# Fitting a minibinder to a DUF3368 protein

The binder covers a mostly helical surface of a DUF3368 domain-containing protein from Thermoanaerobacteraceae, where isoleucines, leucines and phenylalanines lie among charged and polar side chains.

Target: MRKVVANSTPLIILSNINKIKILEQLYGTIYVPFGVFEEVNFAGDFKNYDFIKIVNIKNKEAKQFFPVSLHKGEIEVMILAKEINADLCIIDDYLARKHAKNLGLTVTGTLGVLIKSTENCTMKS

Starting binder, an 80-residue design with three helices: DLRRARRRFRAAKRRVRAEMLAIVRRLERKGASEVSDREIREMADGLFALPRELKRAARELARVLREEFGPGYAEARLRR

In silico complex, binder last:
């Protein structure tokens, strides 16, 4: 199973269009840092999905080395991704994606998730 | 206030939902392999501002909720 970390925007968008479960279908378990949960807990019952694991980062000291232009949730996505050796990060924000790539992280966005989901379901529908 | 923040968040969600559903319909109808790299970039670029607006409204609502219910409200919701 791949280790995948998700940022706020993908969670809100996929929940909003009733497609949050494609994350389970594509990736299995989705890890969400608590800083992201703080941003989105009102937007859906993300804690109630067994495949969504809300976790705290361990290396909180690493936050000080990130640009102030990045939001707490985005910083925590990148820190968590390094901590668990994530195979993929789902991030839509341009600056956050760029910084994650500079750290050697593999990234996709919400559109990439939807494209991949469609590839898996094309023969049925 | 809380009501205004909620209203702004719902409005942002409605705008983004329409755009995202249109994209999903296009992908399901044409198949992902039929969508060119240029079309994918255009869809991604067009979504850049809208997801940002949605994220901004979400962060504002989160801030207002923290003010109304205290800094520990998210932890309490997680434990429930």
């Amino acid at each position: 199973m791949r280790k995948v970390v998700a940022n706020s925007t993908p969670l809100i968008i996929l929940s909003n269009i009733n497609k949050i479960k494609i994350l389970e279908q594509l990736y299995g378990t989705i890890y969400v840092p608590f800083g992201v949960f703080e941003e989105v807990n009102f937007a859906g019952d993300f804690k109630n999905y067994d495949f969504i694991k809300i976790v705290n980062i361990k290396n909180k000291e690493a936050k000080q080395f990130f640009p102030v232009s990045l939001h707490k949730g985005e910083i925590e996505v990148m820190i968590l991704a390094k901590e668990i050796n994530a195979d993929l990060c789902i991030i839509d924000d341009y600056l956050a994606r760029k910084h994650a790539k500079n750290l050697g992280l593999t990234v996709t966005g919400t559109l990439g998730v939807l494209i991949k989901s469609t590839e898996n379901c094309t023969m049925k529908s | 206030d809380l009501r205004r923040a909620r209203r702004r968040f719902r409005a942002a969600k409605r705008r983004v939902r329409a755009e995202m559903l249109a994209i999903v319909r296009r992908l399901e109808r044409k198949g992902a392999s039929e969508v060119s790299d240029r079309e994918i970039r255009e869809m991604a670029d067009g979504l850049f501002a809208l997801p940002r607006e949605l994220k901004r409204a979400a962060r504002e609502l989160a801030r207002v909720l923290r003010e109304e219910f205290g800094p520990g409200y998210a932890e309490a919701r997680l434990r429930r």

All structures and binding outcomes here are computer predictions, not measurements. Each mutant is compared with the working design, the best so far, and mutations always refer to the binder.

## 1. R52H

Problem: What does R52H do in helix 2?

Solution: The modelled interface holds level. R52 has no persistent contact and histidine only grazes target D93, so little seems at stake. R52 stays.

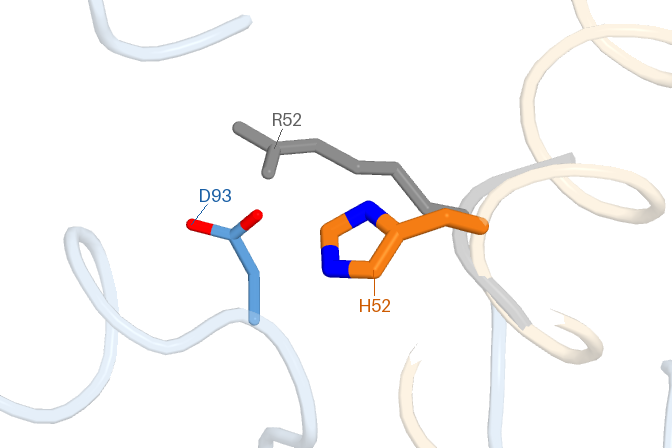
R52H near target D93, with the old side chain gray, the new one orange and target residues blue. Throughout, dashed lines are the polar contacts of just the one model drawn; the text goes by what most predictions agree on, which may be fewer bonds.

## 2. R17H/V24A/A58L/L78R

Problem: How does R17H/V24A/A58L/L78R fare?

Solution: The modelled interface deteriorates sharply, leaving no reliable placement. In the working design, R17 hydrogen-bonds to the backbone of target N16, V24 meets target K19 and L114, and A58 meets target F42. L78 rests against target F34, F37 and I54, an unpromising site for a charge, though no single mutation can be blamed.

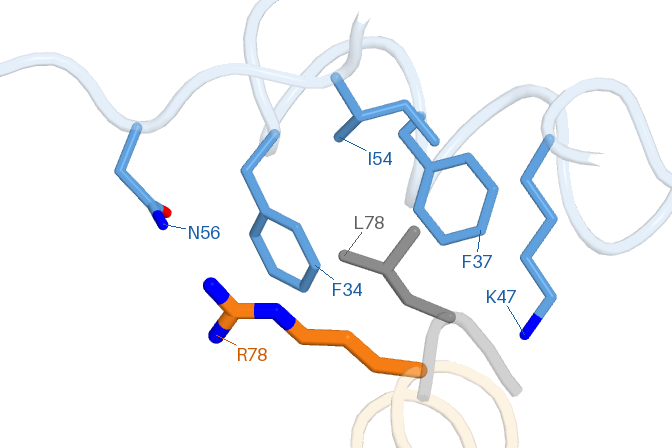
L78R with target F34, F37, K47 and I54.

## 3. Y73M

Problem: What follows from Y73M in helix 3?

Solution: The modelled interface deteriorates. Tyrosine hydrogen-bonds to target N41, whereas methionine lacks the hydroxyl and finds no lasting partner. Binder R59 also loses its salt bridge to target E74, and new contacts elsewhere apparently fail to compensate.

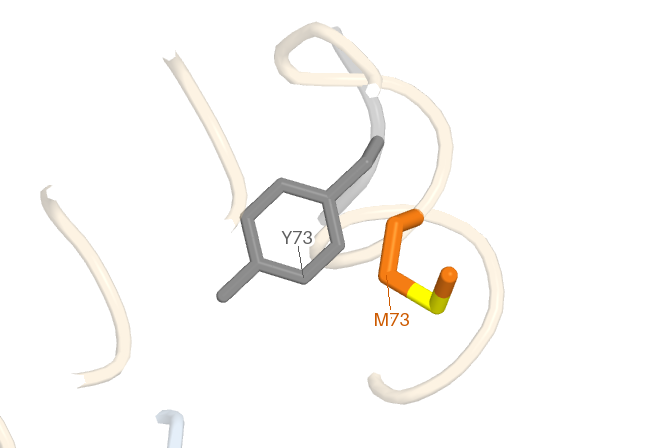
Y73M, with the old binder laid onto the new pose and no target residue close enough to draw.

## 4. K13E/E28Q

Problem: How does helix 1 respond to K13E/E28Q?

Solution: A steep deterioration leaves the binder's modelled position uncertain. K13 normally lies against target N16, hydrogen-bonding through its backbone, while E28 pairs with target K19. Reversing one charge or removing the other could be responsible.

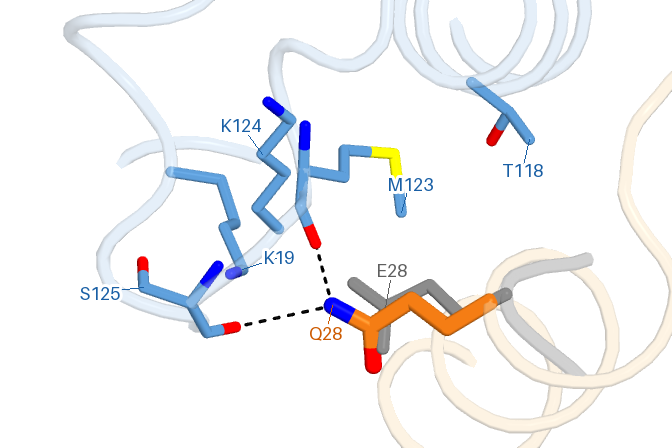
E28Q with target K19, T118 and K124.

## 5. P51I/K55Q

Problem: What is the effect of P51I/K55Q in helix 2?

Solution: The modelled interface improves, and this becomes the working design. Isoleucine keeps proline's contact with target I13 and may suit the helix better. Glutamine trades salt bridges to target E74 and D93 for a hydrogen bond and close contact with target T9. Either mutation could supply the gain.

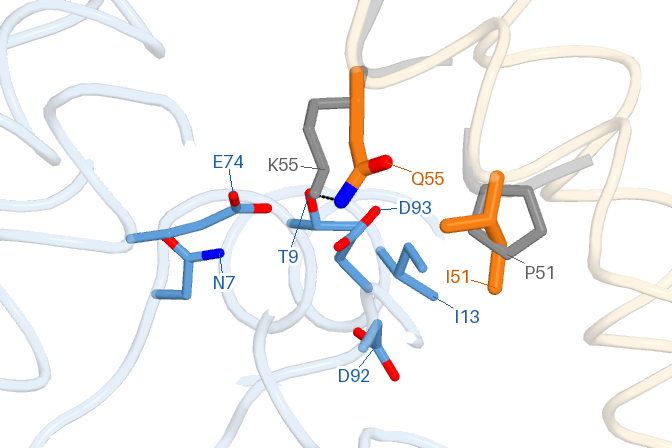
P51I/K55Q with target T9, I13, E74 and D93.

## 6. L27P/I40F/L61A/L78K

Problem: Where does L27P/I40F/L61A/L78K lead?

Solution: The modelled interface deteriorates so far that no dependable pose emerges. All four original residues make hydrophobic contacts: L27 with target L114 and I115, I40 with target I115, L61 with target F42, and L78 with the target's F34 patch. A helix-breaking proline and a charge at 78 are plausible culprits.

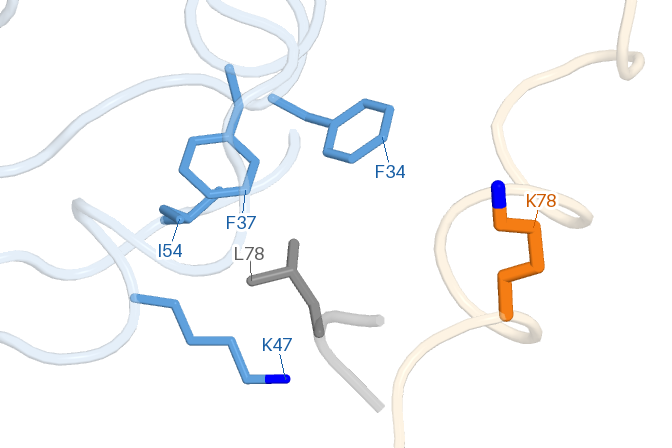
L78K laid onto the earlier design's pose, with target F34, F37, K47 and I54.

## 7. R80I

Problem: Does R80I at the C-terminus matter?

Solution: The modelled interface is essentially unchanged, so R80 stays. Arginine only brushes target K47, while isoleucine reaches target F42. Binder E75 and L78 lose target F34, perhaps cancelling the benefit.

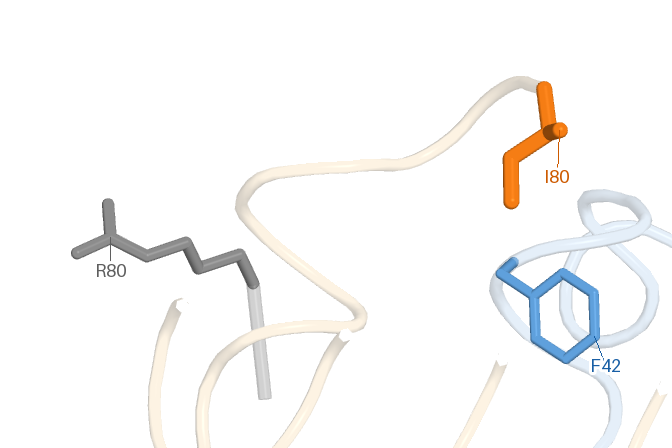
R80I beside target F42, with the old binder laid onto the new pose.

## 8. L61Y/P71E/R77K/R80E

Problem: What happens with L61Y/P71E/R77K/R80E?

Solution: Severe deterioration of the modelled interface follows. None of the new residues holds a contact. L61 had rested on target F42, while the other three only skimmed the target. Binder contacts with target I12 and F34 also vanish, suggesting a wider loosening.

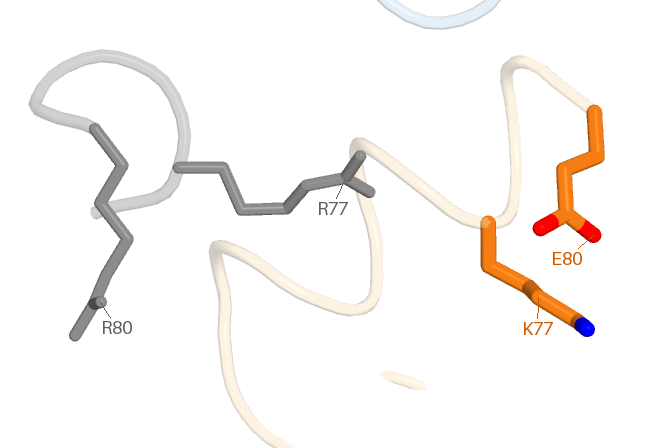
R77K/R80E, with the old binder laid onto the new pose and no target residue within drawing range.

## 9. A58T

Problem: What does A58T do in helix 2?

Solution: It improves the modelled interface and joins the working design. Alanine hardly reaches target I12 and E39, but threonine nestles against target I12 and F42, probably filling a small gap. Binder I51 also gains contact with target D92.

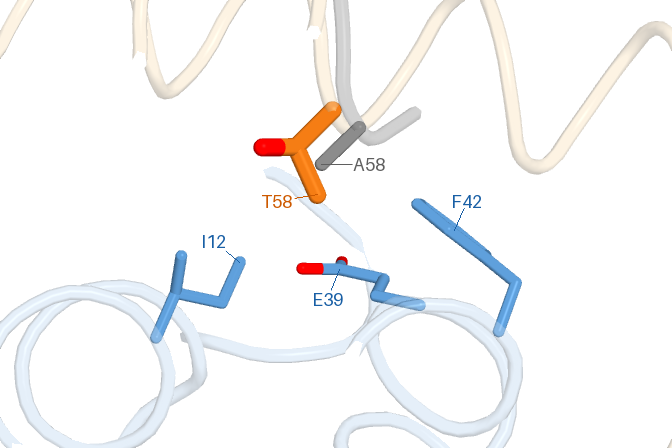
A58T with target I12, E39 and F42.

## 10. A62L

Problem: One turn along, how does A62L fare?

Solution: Here the modelled interface deteriorates. Leucine keeps alanine's contact with target E39 and adds target F42, but binder F9 and T58 lose target I12, and binder M43 loses target L111. The added bulk may lever these neighbours away.

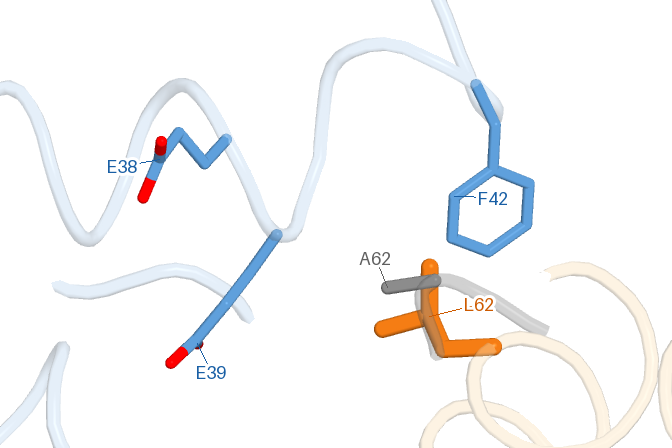
A62L with target E38, E39 and F42.

## 11. V16W/R59L/L78W/R80E

Problem: What comes of V16W/R59L/L78W/R80E?

Solution: The modelled interface deteriorates greatly. The tryptophans keep their predecessors' partners, target I13 and the target's F34 patch, so their size buys no new ones. L59 cannot reproduce arginine's salt bridge to target E74, and E80 loses a backbone hydrogen bond to target K47. Their separate costs are unknown.

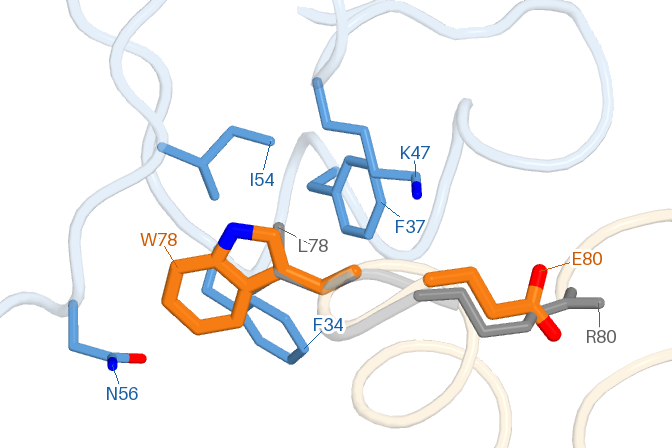
L78W/R80E with target F34, F37, K47 and I54.

## 12. V16A/L54D/A62F/R77Y

Problem: How does V16A/L54D/A62F/R77Y compare?

Solution: No trustworthy pose survives a drastic deterioration of the modelled interface. V16 had touched target I13, and L54 both target I12 and I13, so a smaller residue and a carboxylate probably fit badly. The mutant also enlarges A62 beside target E39 and replaces R77, which hydrogen-bonds to target N41.

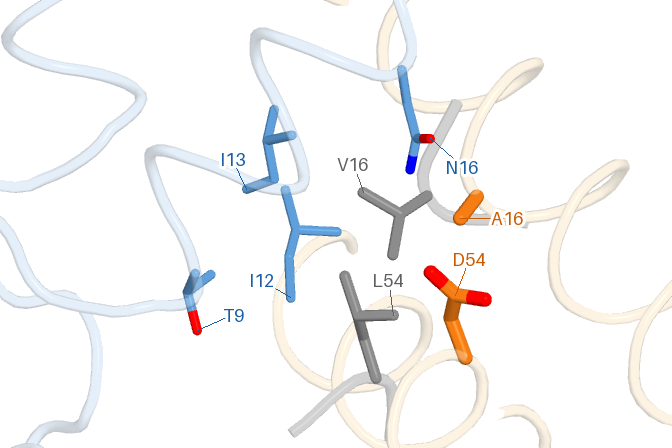
V16A/L54D with target T9, I12, I13 and N16.

## 13. Q55S/T58R

Problem: What does Q55S/T58R change in helix 2?

Solution: The modelled interface deteriorates heavily. Serine hydrogen-bonds to target T9 but lacks glutamine's snug fit against target T9 and D93. Arginine retains target I12 and F42 and adds a salt bridge to target E39, yet binder M43, L54 and A62 each lose a contact. Crowding may outweigh the new ion pair.

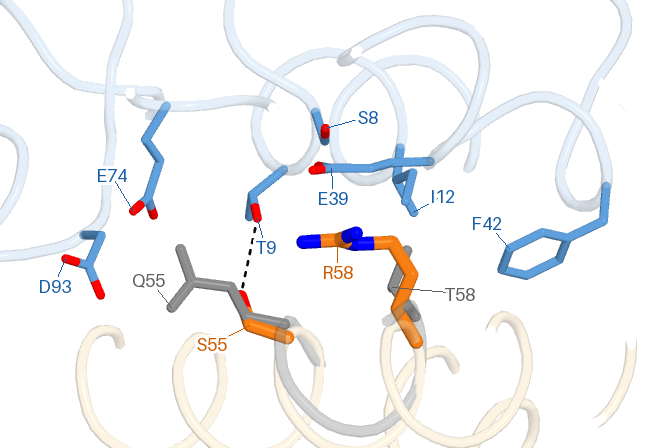
Q55S/T58R with target T9, I12, E39, F42 and D93.

## 14. L27R

Problem: What is the result of L27R in helix 1?

Solution: The modelled interface deteriorates. Leucine covers target L114 and I115, while arginine keeps only I115. Binder R17 loses contact with target N16, and binder M20 and L21 with target I17, suggesting that the long, charged side chain unseats the helix.

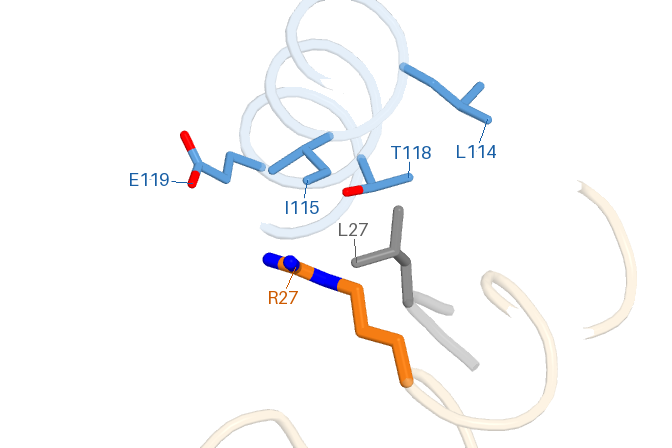
L27R with target L114, I115, T118 and E119.

## 15. F69Y

Problem: Does F69Y in helix 2 make a difference?

Solution: The modelled interface stays much the same, and F69 is kept. Neither ring engages the target consistently, which probably leaves the added hydroxyl little to do.

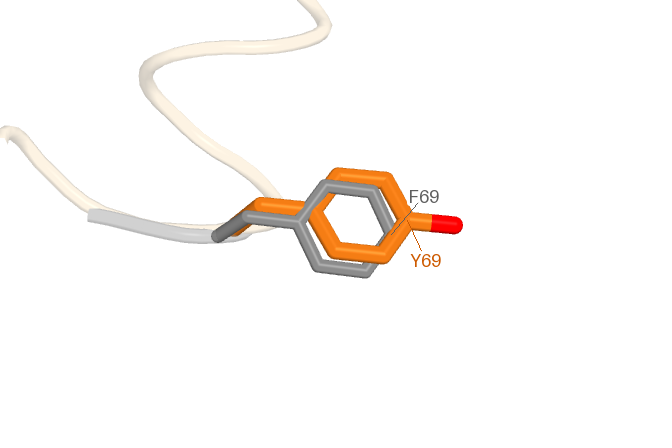
F69Y, with no target residue near enough to draw.

## 16. K13L/L61A/L65I/R80Q

Problem: How does K13L/L61A/L65I/R80Q turn out?

Solution: The modelled interface improves, and all four mutations enter the working design. L13 keeps lysine's contacts with target I12 and N16, without the charge or the backbone hydrogen bond. A61 and I65 both still meet target F42, while Q80 gives up a backbone hydrogen bond to target K47. Binder R17 gains a hydrogen bond to target N16. Credit cannot be divided, but L61A alone seems unlikely to explain mutant 6.

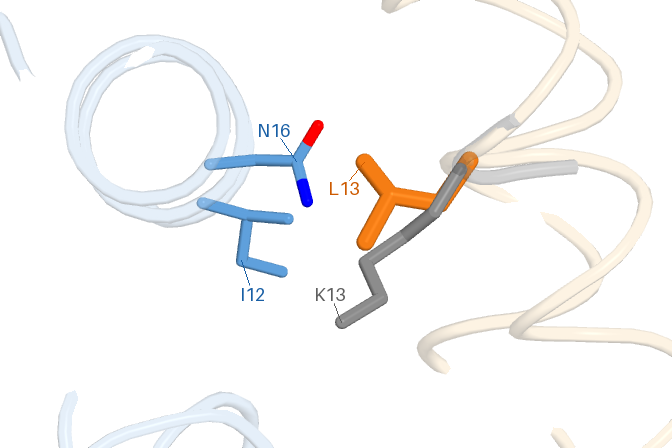
K13L with target I12 and N16.

## 17. I40V

Problem: What does I40V do in helix 2?

Solution: The modelled interface scarcely changes, so I40 stays. Valine still reaches target I115, suggesting that isoleucine's extra carbon is dispensable.

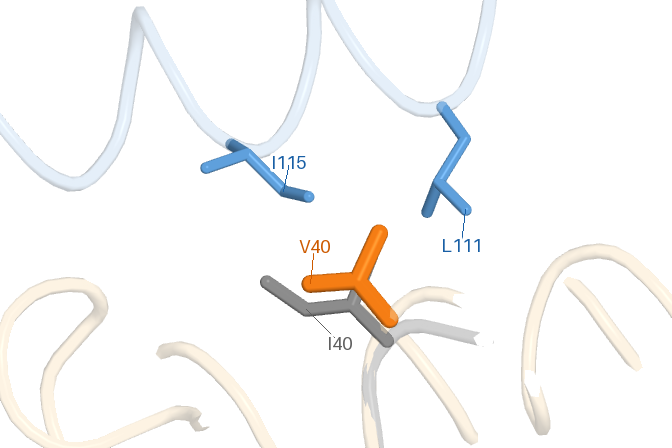
I40V with target L111 and I115.

## What this target wants

The best design carries K13L/P51I/K55Q/A58T/L61A/L65I/R80Q, and its confidently modelled interface is greatly improved over the start.

Final binder: DLRRARRRFRAALRRVRAEMLAIVRRLERKGASEVSDREIREMADGLFALIRELQRATREAARVIREEFGPGYAEARLRQ

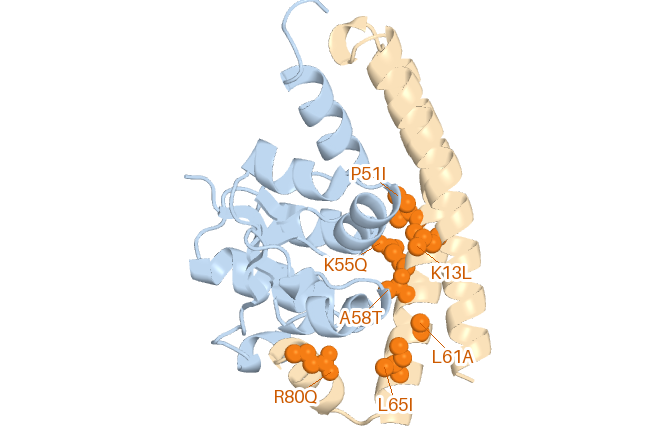
The final complex, with the target pale blue, the binder pale orange and side chains that differ from the start as orange spheres.

The predictions favor closely fitted, mostly nonpolar side chains over the target's hydrophobic patches. Binder F9, L13, V16, M20, L21, I51 and L54 cover target I12, I13 and I17. Around target F42, threonine at 58 is the only individually isolated gain, and it sits alongside binder A61 and I65. The target's L111, L114 and I115 take binder V24, L27, M43 and either isoleucine or valine at 40. Binder A74 and L78 cover target F34 and F37.

At the polar sites, the predictions favor keeping binder R17 by target N16, Q55 by target T9, R59 by target H71 and R66 by target E38, though none is tested alone. Tyrosine is preferred to methionine at 73.

They disfavor leucine in place of alanine at 62 and arginine at 27. Charges at binder positions 54, 58 and 78 also look risky, although that evidence comes only from combined mutations.